A binder for this site on a bacterial GIY-YIG domain-containing protein faces a mixed surface. A strand, a helix and the C-terminal tail set greasy side chains beside charged ones and polar backbone groups, and any polar group that loses its water needs a new partner. All structures and binding effects described here come from computational prediction, not from laboratory measurement.

Target sequence: MFIVYVIRSTSSGKIYIGYTSDIEKRVKQHNLELPHRSKSYTYKNKGPWRIIYKEEYNTRIEAVKREKQLKSSKGRDYIKKLLNKVP

Starting minibinder, 72 residues: QQMSERNAIEIFKGVGAFPVIREAKRAGKSGEEIRRIARNRIANNLNISLERAERVASVFSPEELIRLAEQQ

Folding the sequences together gives this model.
Amino acid sequence: MFIVYVIRSTSSGKIYIGYTSDIEKRVKQHNLELPHRSKSYTYKNKGPWRIIYKEEYNTRIEAVKREKQLKSSKGRDYIKKLLNKVP
Amino acid sequence: QQMSERNAIEIFKGVGAFPVIREAKRAGKSGEEIRRIARNRIANNLNISLERAERVASVFSPEELIRLAEQQ
């Protein structure tokens, strides 16, 4: 099981898009509660980071493909529009 | 707040609810079970409460939701 996720900084409003097989561990890494690479975007940009969107996929190949789609300008615009419609 | 039918359809599309609805219909699930499946998918994919997801899922009757899914 692979999760494609979107997190947003509560302090800056910035967005990060990724995929993982372990969303709880990965979010802790983004929030500096577990070890992570010092060059990561979410290390360089202030948290806290919260999940605002996720999709589940059975395979890594599907998740990677979807992650790439969401990282494009078209994908980011799609996420922004979708979240603006939620009541 | 009641949301527009257009916005609800865009949310159903955005979370991939229509293929899931079609599969549930083919499996013989009831209309109310299908609406609950759609609601649960909305809540999970958008990481929102079931109450908020219900506001979206309830825009259409179960019969209308199935018809919409078959048109997609």

The starting design, which has no reliably predicted placement on the target, is the first baseline. Each mutant is made from the current baseline, the best design so far, and compared with it.

The first mutant, N47→D, puts a negative charge on a binder loop residue whose partners are unknown. Predicted binding is reduced. The mutant cannot be placed reliably either, so contacts offer no explanation, and N47 stays.

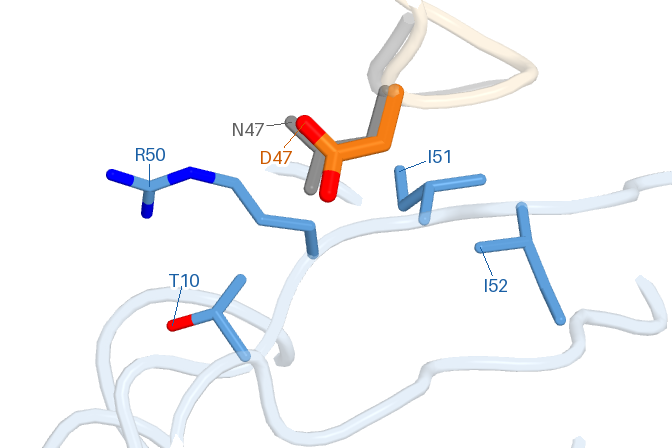
N47→D near target R50, I51 and I52, with the old binder overlaid on the new pose, the old side chain gray, the new one orange and target residues blue. Throughout, dashed lines are the polar contacts of just the one model drawn; the discussion ignores those that don't recur across predictions.

L46→F replaces a leucine in binder helix 3, also without assignable contacts, with an aromatic residue. The result is a large predicted gain, and this mutant becomes the baseline. The binder now takes a defined position, with F46 against target Y53, L82, L83 and V86. The ring probably fills this hydrophobic patch between strand, helix and tail more completely than leucine can.

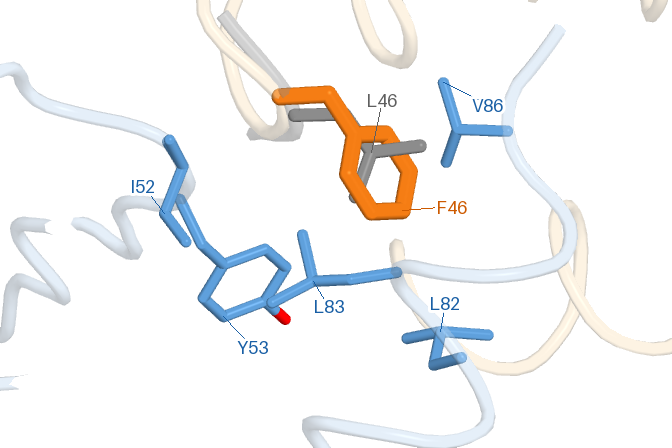
L46→F with target I52, Y53, L82, L83 and V86.

Next door, N45→R changes a binder residue whose backbone hydrogen-bonds to that of target K54. Predicted binding is essentially unchanged, and the baseline keeps N45. Arginine preserves the backbone bond, hydrogen-bonds to target Y53 and lies against target E55 in a salt bridge. However, binder G14 loses its backbone bond to Y53, which may cancel the benefit.

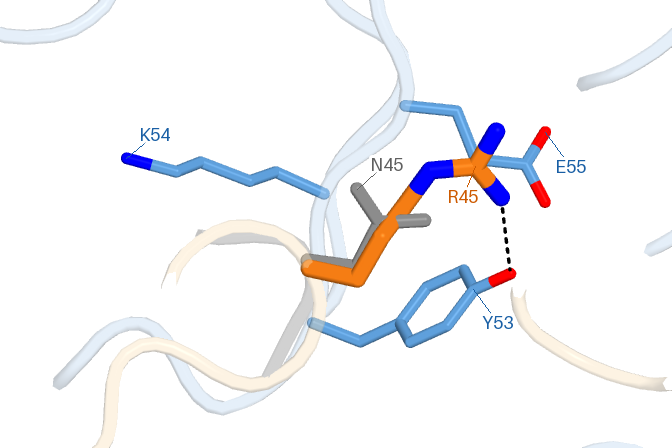
N45→R beside target Y53, K54 and E55.

V56→A trims a side chain in binder helix 4 that rests on the target's terminal P87. This is predicted to be severely damaging, so valine remains. Alanine only grazes the proline, suggesting that valine's branched bulk is needed to hold the end of the target's tail.

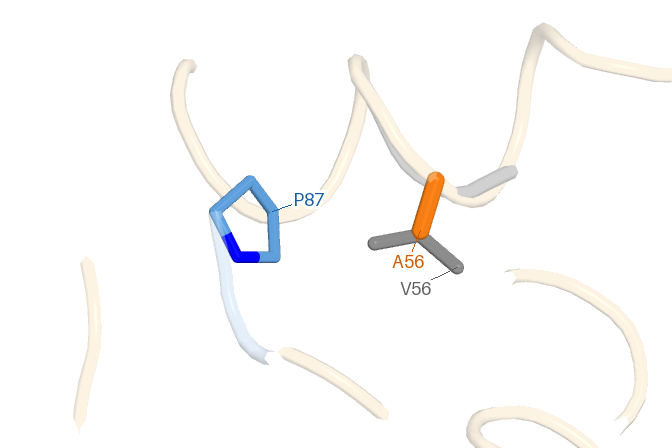
V56→A next to target P87.

In binder helix 1, I11 lies against target K85 and V86, and I11→E makes it acidic. Computed binding goes down sharply, and the substitution is dropped. The binder no longer has a dependable placement. Although glutamate could in principle pair with the lysine, hydrophobic contact with the valine and the lysine's carbon chain apparently matters more.

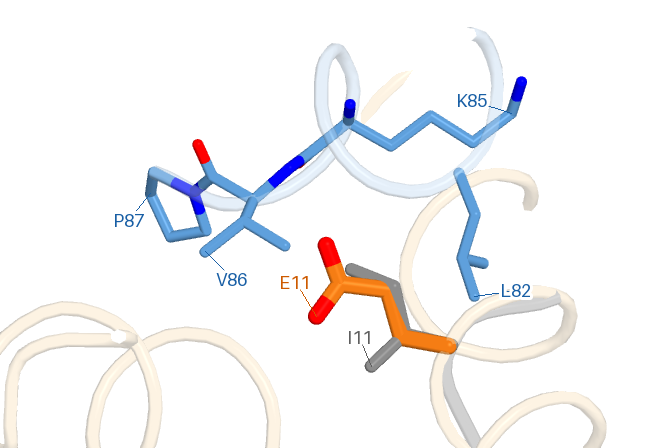
I11→E overlaid on the baseline pose, near target K85 and V86.

G14→A adds a methyl group in binder helix 1, where the glycine backbone hydrogen-bonds to target Y53. Predicted binding is improved, and A14 joins F46 in the baseline. The bond to Y53 survives, alanine touches target L82, and binder N45 gains a further hydrogen bond to the backbone of target K54. The methyl probably fills a small gap, and alanine may also steady the helix.

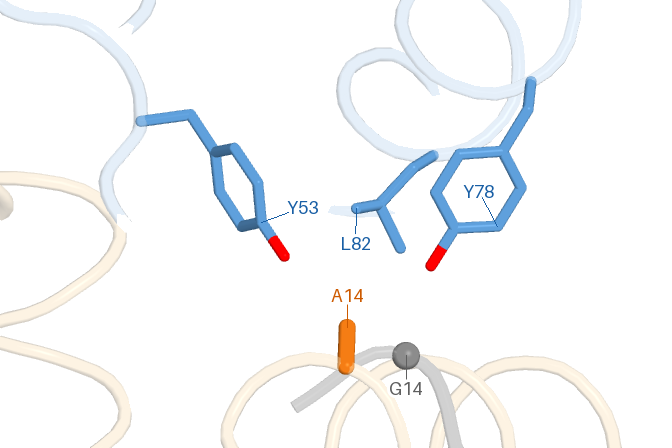
G14→A with target Y53, Y78 and L82.

F46→M exchanges the binder ring that contacts target Y53, L82, L83 and V86 for a flexible chain. A predicted loss follows, and F46 is kept. Methionine reaches the same residues, and new contacts appear, including a salt bridge from binder R41 to target E56. Yet binder I11 parts from target K85 and V86, and binder V56 from target P87. The additions seem not to repay this looser hold on the tail.

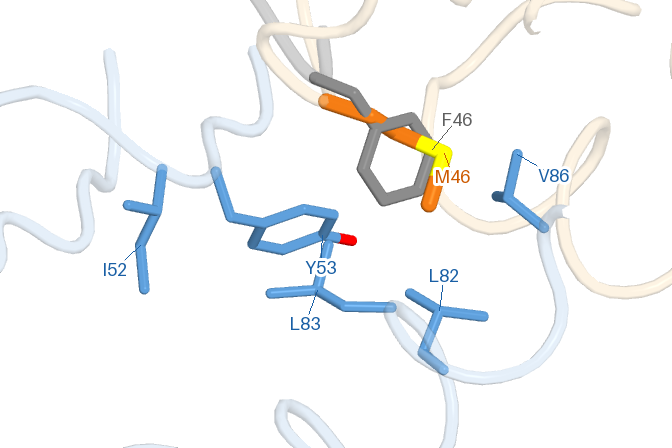
F46→M among target Y53, L82, L83 and V86.

N45→Y places an aromatic ring where the binder's asparagine makes hydrogen bonds to the backbone of target K54. Predicted binding is greatly reduced, leaving the baseline as it is. No trustworthy arrangement of the complex emerges. Tyrosine's rigid ring may not fit this close to the target strand, and may not reproduce the amide's bonding.

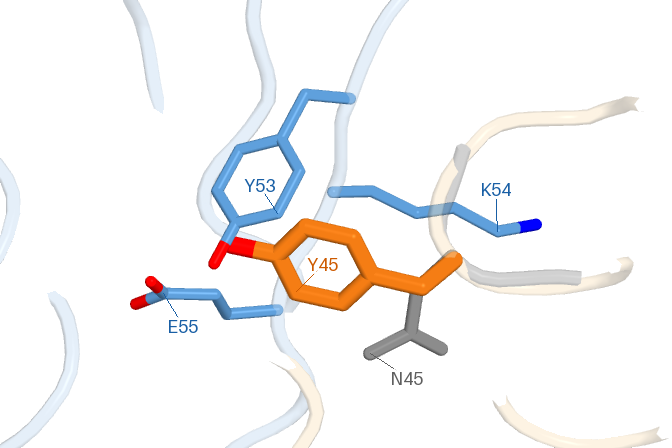
N45→Y overlaid on the baseline pose, beside target Y53, K54 and E55.

Binder A14 touches target L82 and bonds through its backbone to target Y53, and A14→F enlarges it considerably. The predicted loss is large, so alanine stays. The ring reaches target Y53, L70, Y78, I79 and L82, but the backbone bond disappears. Side-chain hydrogen bonds from binder N44 and N45 to target K54 are also lost, as is the contact of binder I11 with target K85. The extra bulk probably pries neighboring parts of the interface apart.

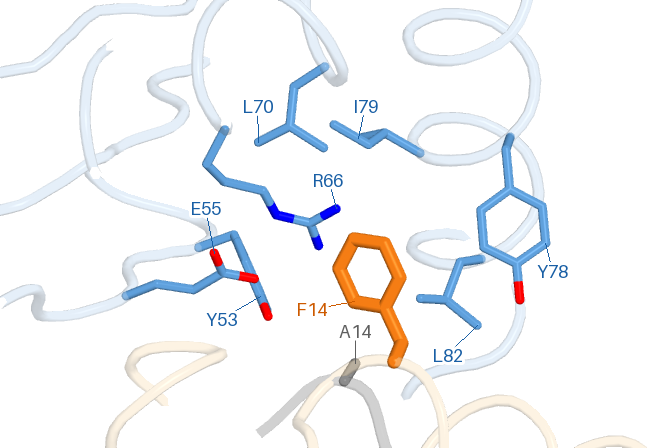
A14→F with target Y53, L70, Y78, I79 and L82.

I11→A shortens the binder side chain lying on target K85 and V86 while keeping it nonpolar. Computed binding goes down steeply, and isoleucine is retained. The binder's position becomes uncertain. Since no charge is introduced, losing hydrophobic bulk appears sufficient to unsettle the interface.

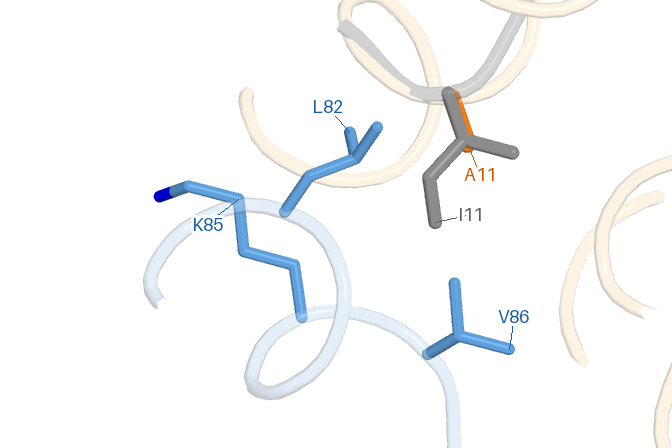
I11→A near target L82, K85 and V86.

I11→S offers the same target residues, K85 and V86, a small polar side chain. It is predicted to be highly damaging and is not carried forward. Once more the complex has no well-defined pose. Glutamate, alanine and serine all lack isoleucine's broad nonpolar surface, the likeliest common cause.

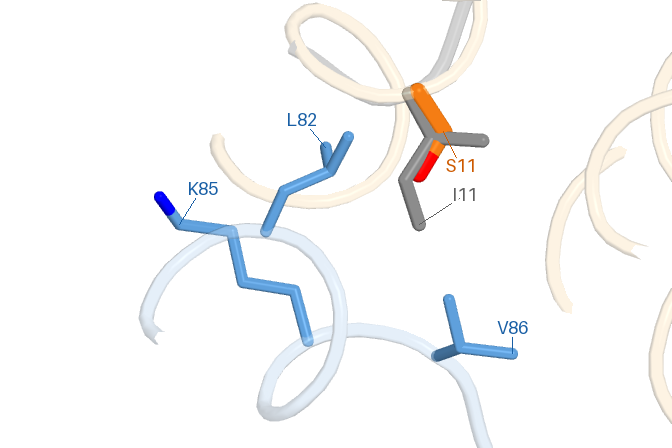
I11→S overlaid on the baseline pose, near target L82, K85 and V86.

A14→M puts a long, flexible chain in place of the binder methyl that touches target L82. Predicted binding is strongly reduced, and A14 remains. Methionine keeps the backbone bond to target Y53 and lies against Y53, Y78 and L82. Binder N44 and N45 gain contacts along the strand, but N45 loses its side-chain bond to target K54, and binder I11 leaves target K85. Phenylalanine causes these same losses, suggesting that a large residue here displaces its neighbors even when it can bend.

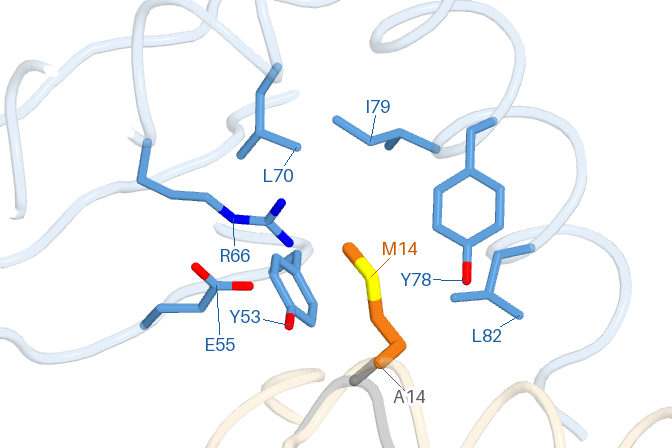
A14→M with target Y53, Y78 and L82.

R55→K swaps one positive residue for another in binder helix 4, where arginine leans on target P87. The substitution is predicted to be tolerated, with no clear benefit, so R55 remains. Lysine makes the same contact, presumably because either residue's carbon chain can lie against proline.

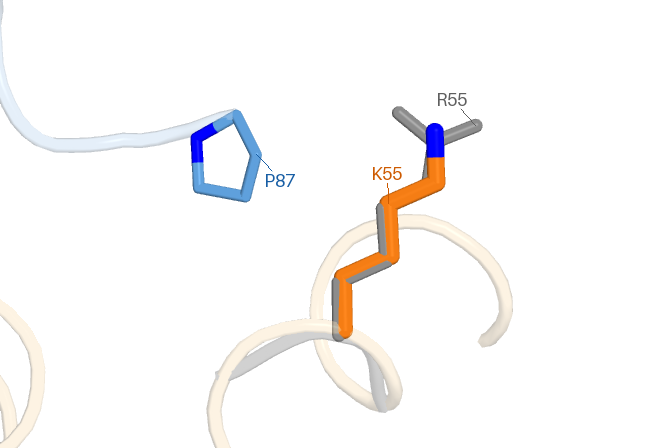
R55→K next to target P87.

E10→Y alters a residue in binder helix 1 that only brushes target L82 and K85. Predicted binding is reduced, and the baseline keeps glutamate. Tyrosine settles against target Y78, L82 and K85, and binder N7 gains a hydrogen bond to K85. Meanwhile, binder N45 loses its additional bond to the backbone of target K54. Closer contact with the helix may come at the expense of the fit along the strand.

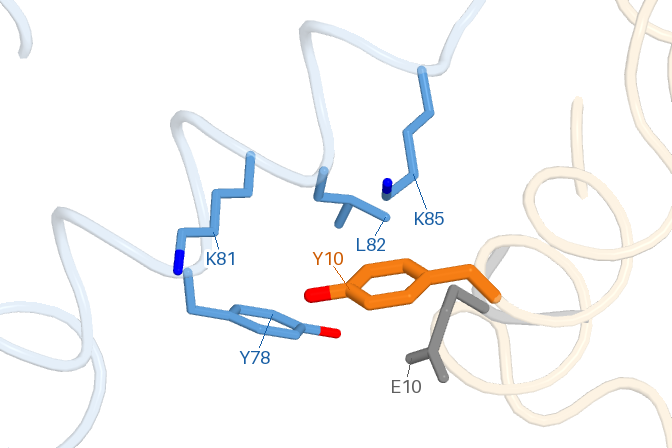
E10→Y near target Y78, K81, L82 and K85.

N45→R returns on the baseline containing A14, where the binder's asparagine bonds to the backbone of target K54 through both its backbone and its side chain. This time computed binding goes down, and N45 stays. Arginine again forms a salt bridge with target E55 and costs binder position 14 its bond to target Y53. It now also gives up asparagine's side-chain bond and makes none to Y53, which may explain why a previously neutral substitution becomes a predicted loss.

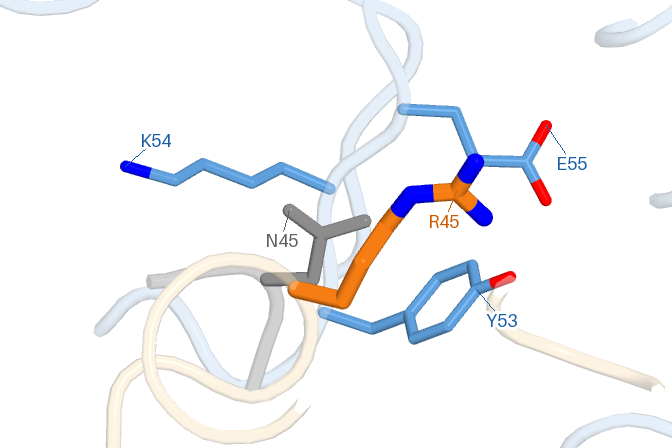
N45→R alongside target Y53, K54 and E55.

F46→W enlarges the binder ring that sits on target Y53, L82, L83 and V86. The predicted loss is large, and phenylalanine is retained. The binder shifts, with tryptophan touching target I52, L82, L83 and V86 and hydrogen-bonding to target R8 and I52. Binder N7 and E10 gain contacts, but I11 separates from target K85 and V86, and binder A14 loses its bond to target Y53. The larger ring apparently fits only by moving helix 1 out of place.

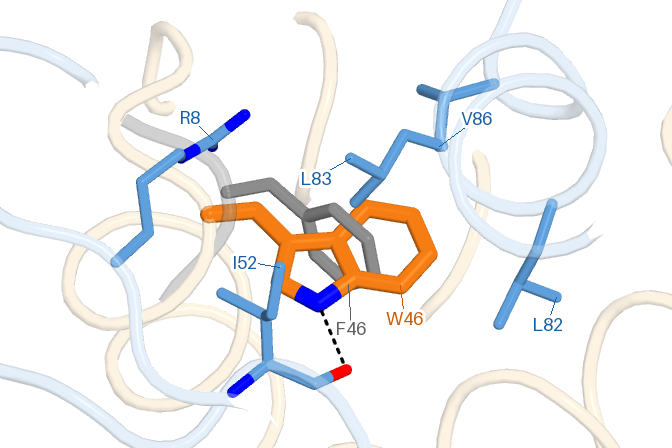
F46→W with the old binder overlaid on the new pose, among target R8, I52, L82, L83 and V86.

The best design overall is G14→A/L46→F, with a confidently modelled interface and a large predicted gain over the start.

Final sequence: QQMSERNAIEIFKAVGAFPVIREAKRAGKSGEEIRRIARNRIANNFNISLERAERVASVFSPEELIRLAEQQ

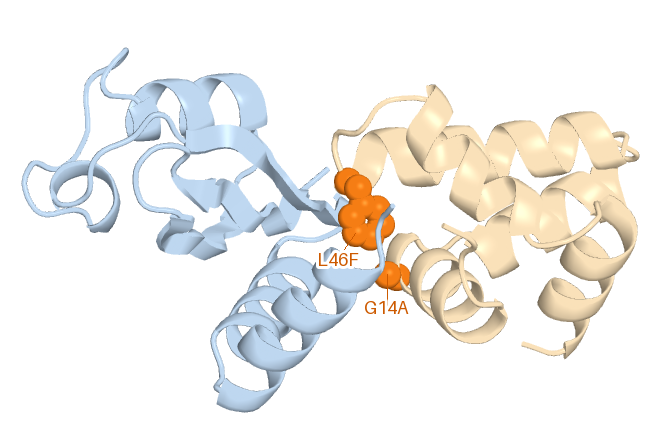
The whole final complex, with the target pale blue, the binder pale orange and the G14→A/L46→F side chains as orange spheres.

The predictions favor a closely fitted hydrophobic center. Phenylalanine at binder position 46 suits target Y53, L82, L83 and V86 better than leucine, methionine or tryptophan does. Branched nonpolar side chains hold the target's C-terminal end, with binder I11 on K85 and V86 and binder V56 on P87. Binder position 14 favors alanine's single methyl, position 45 favors asparagine bonded to the backbone of target K54, and position 55 accepts arginine or lysine.

The predictions argue against shrinking binder I11 or V56, making position 11 polar, and placing bulky residues at 14 or 45 or tyrosine at 10. Extra contacts, even salt bridges, bring no predicted gain in these mutants when they cost the existing hydrogen bonds to the target's strand or the hold on its tail.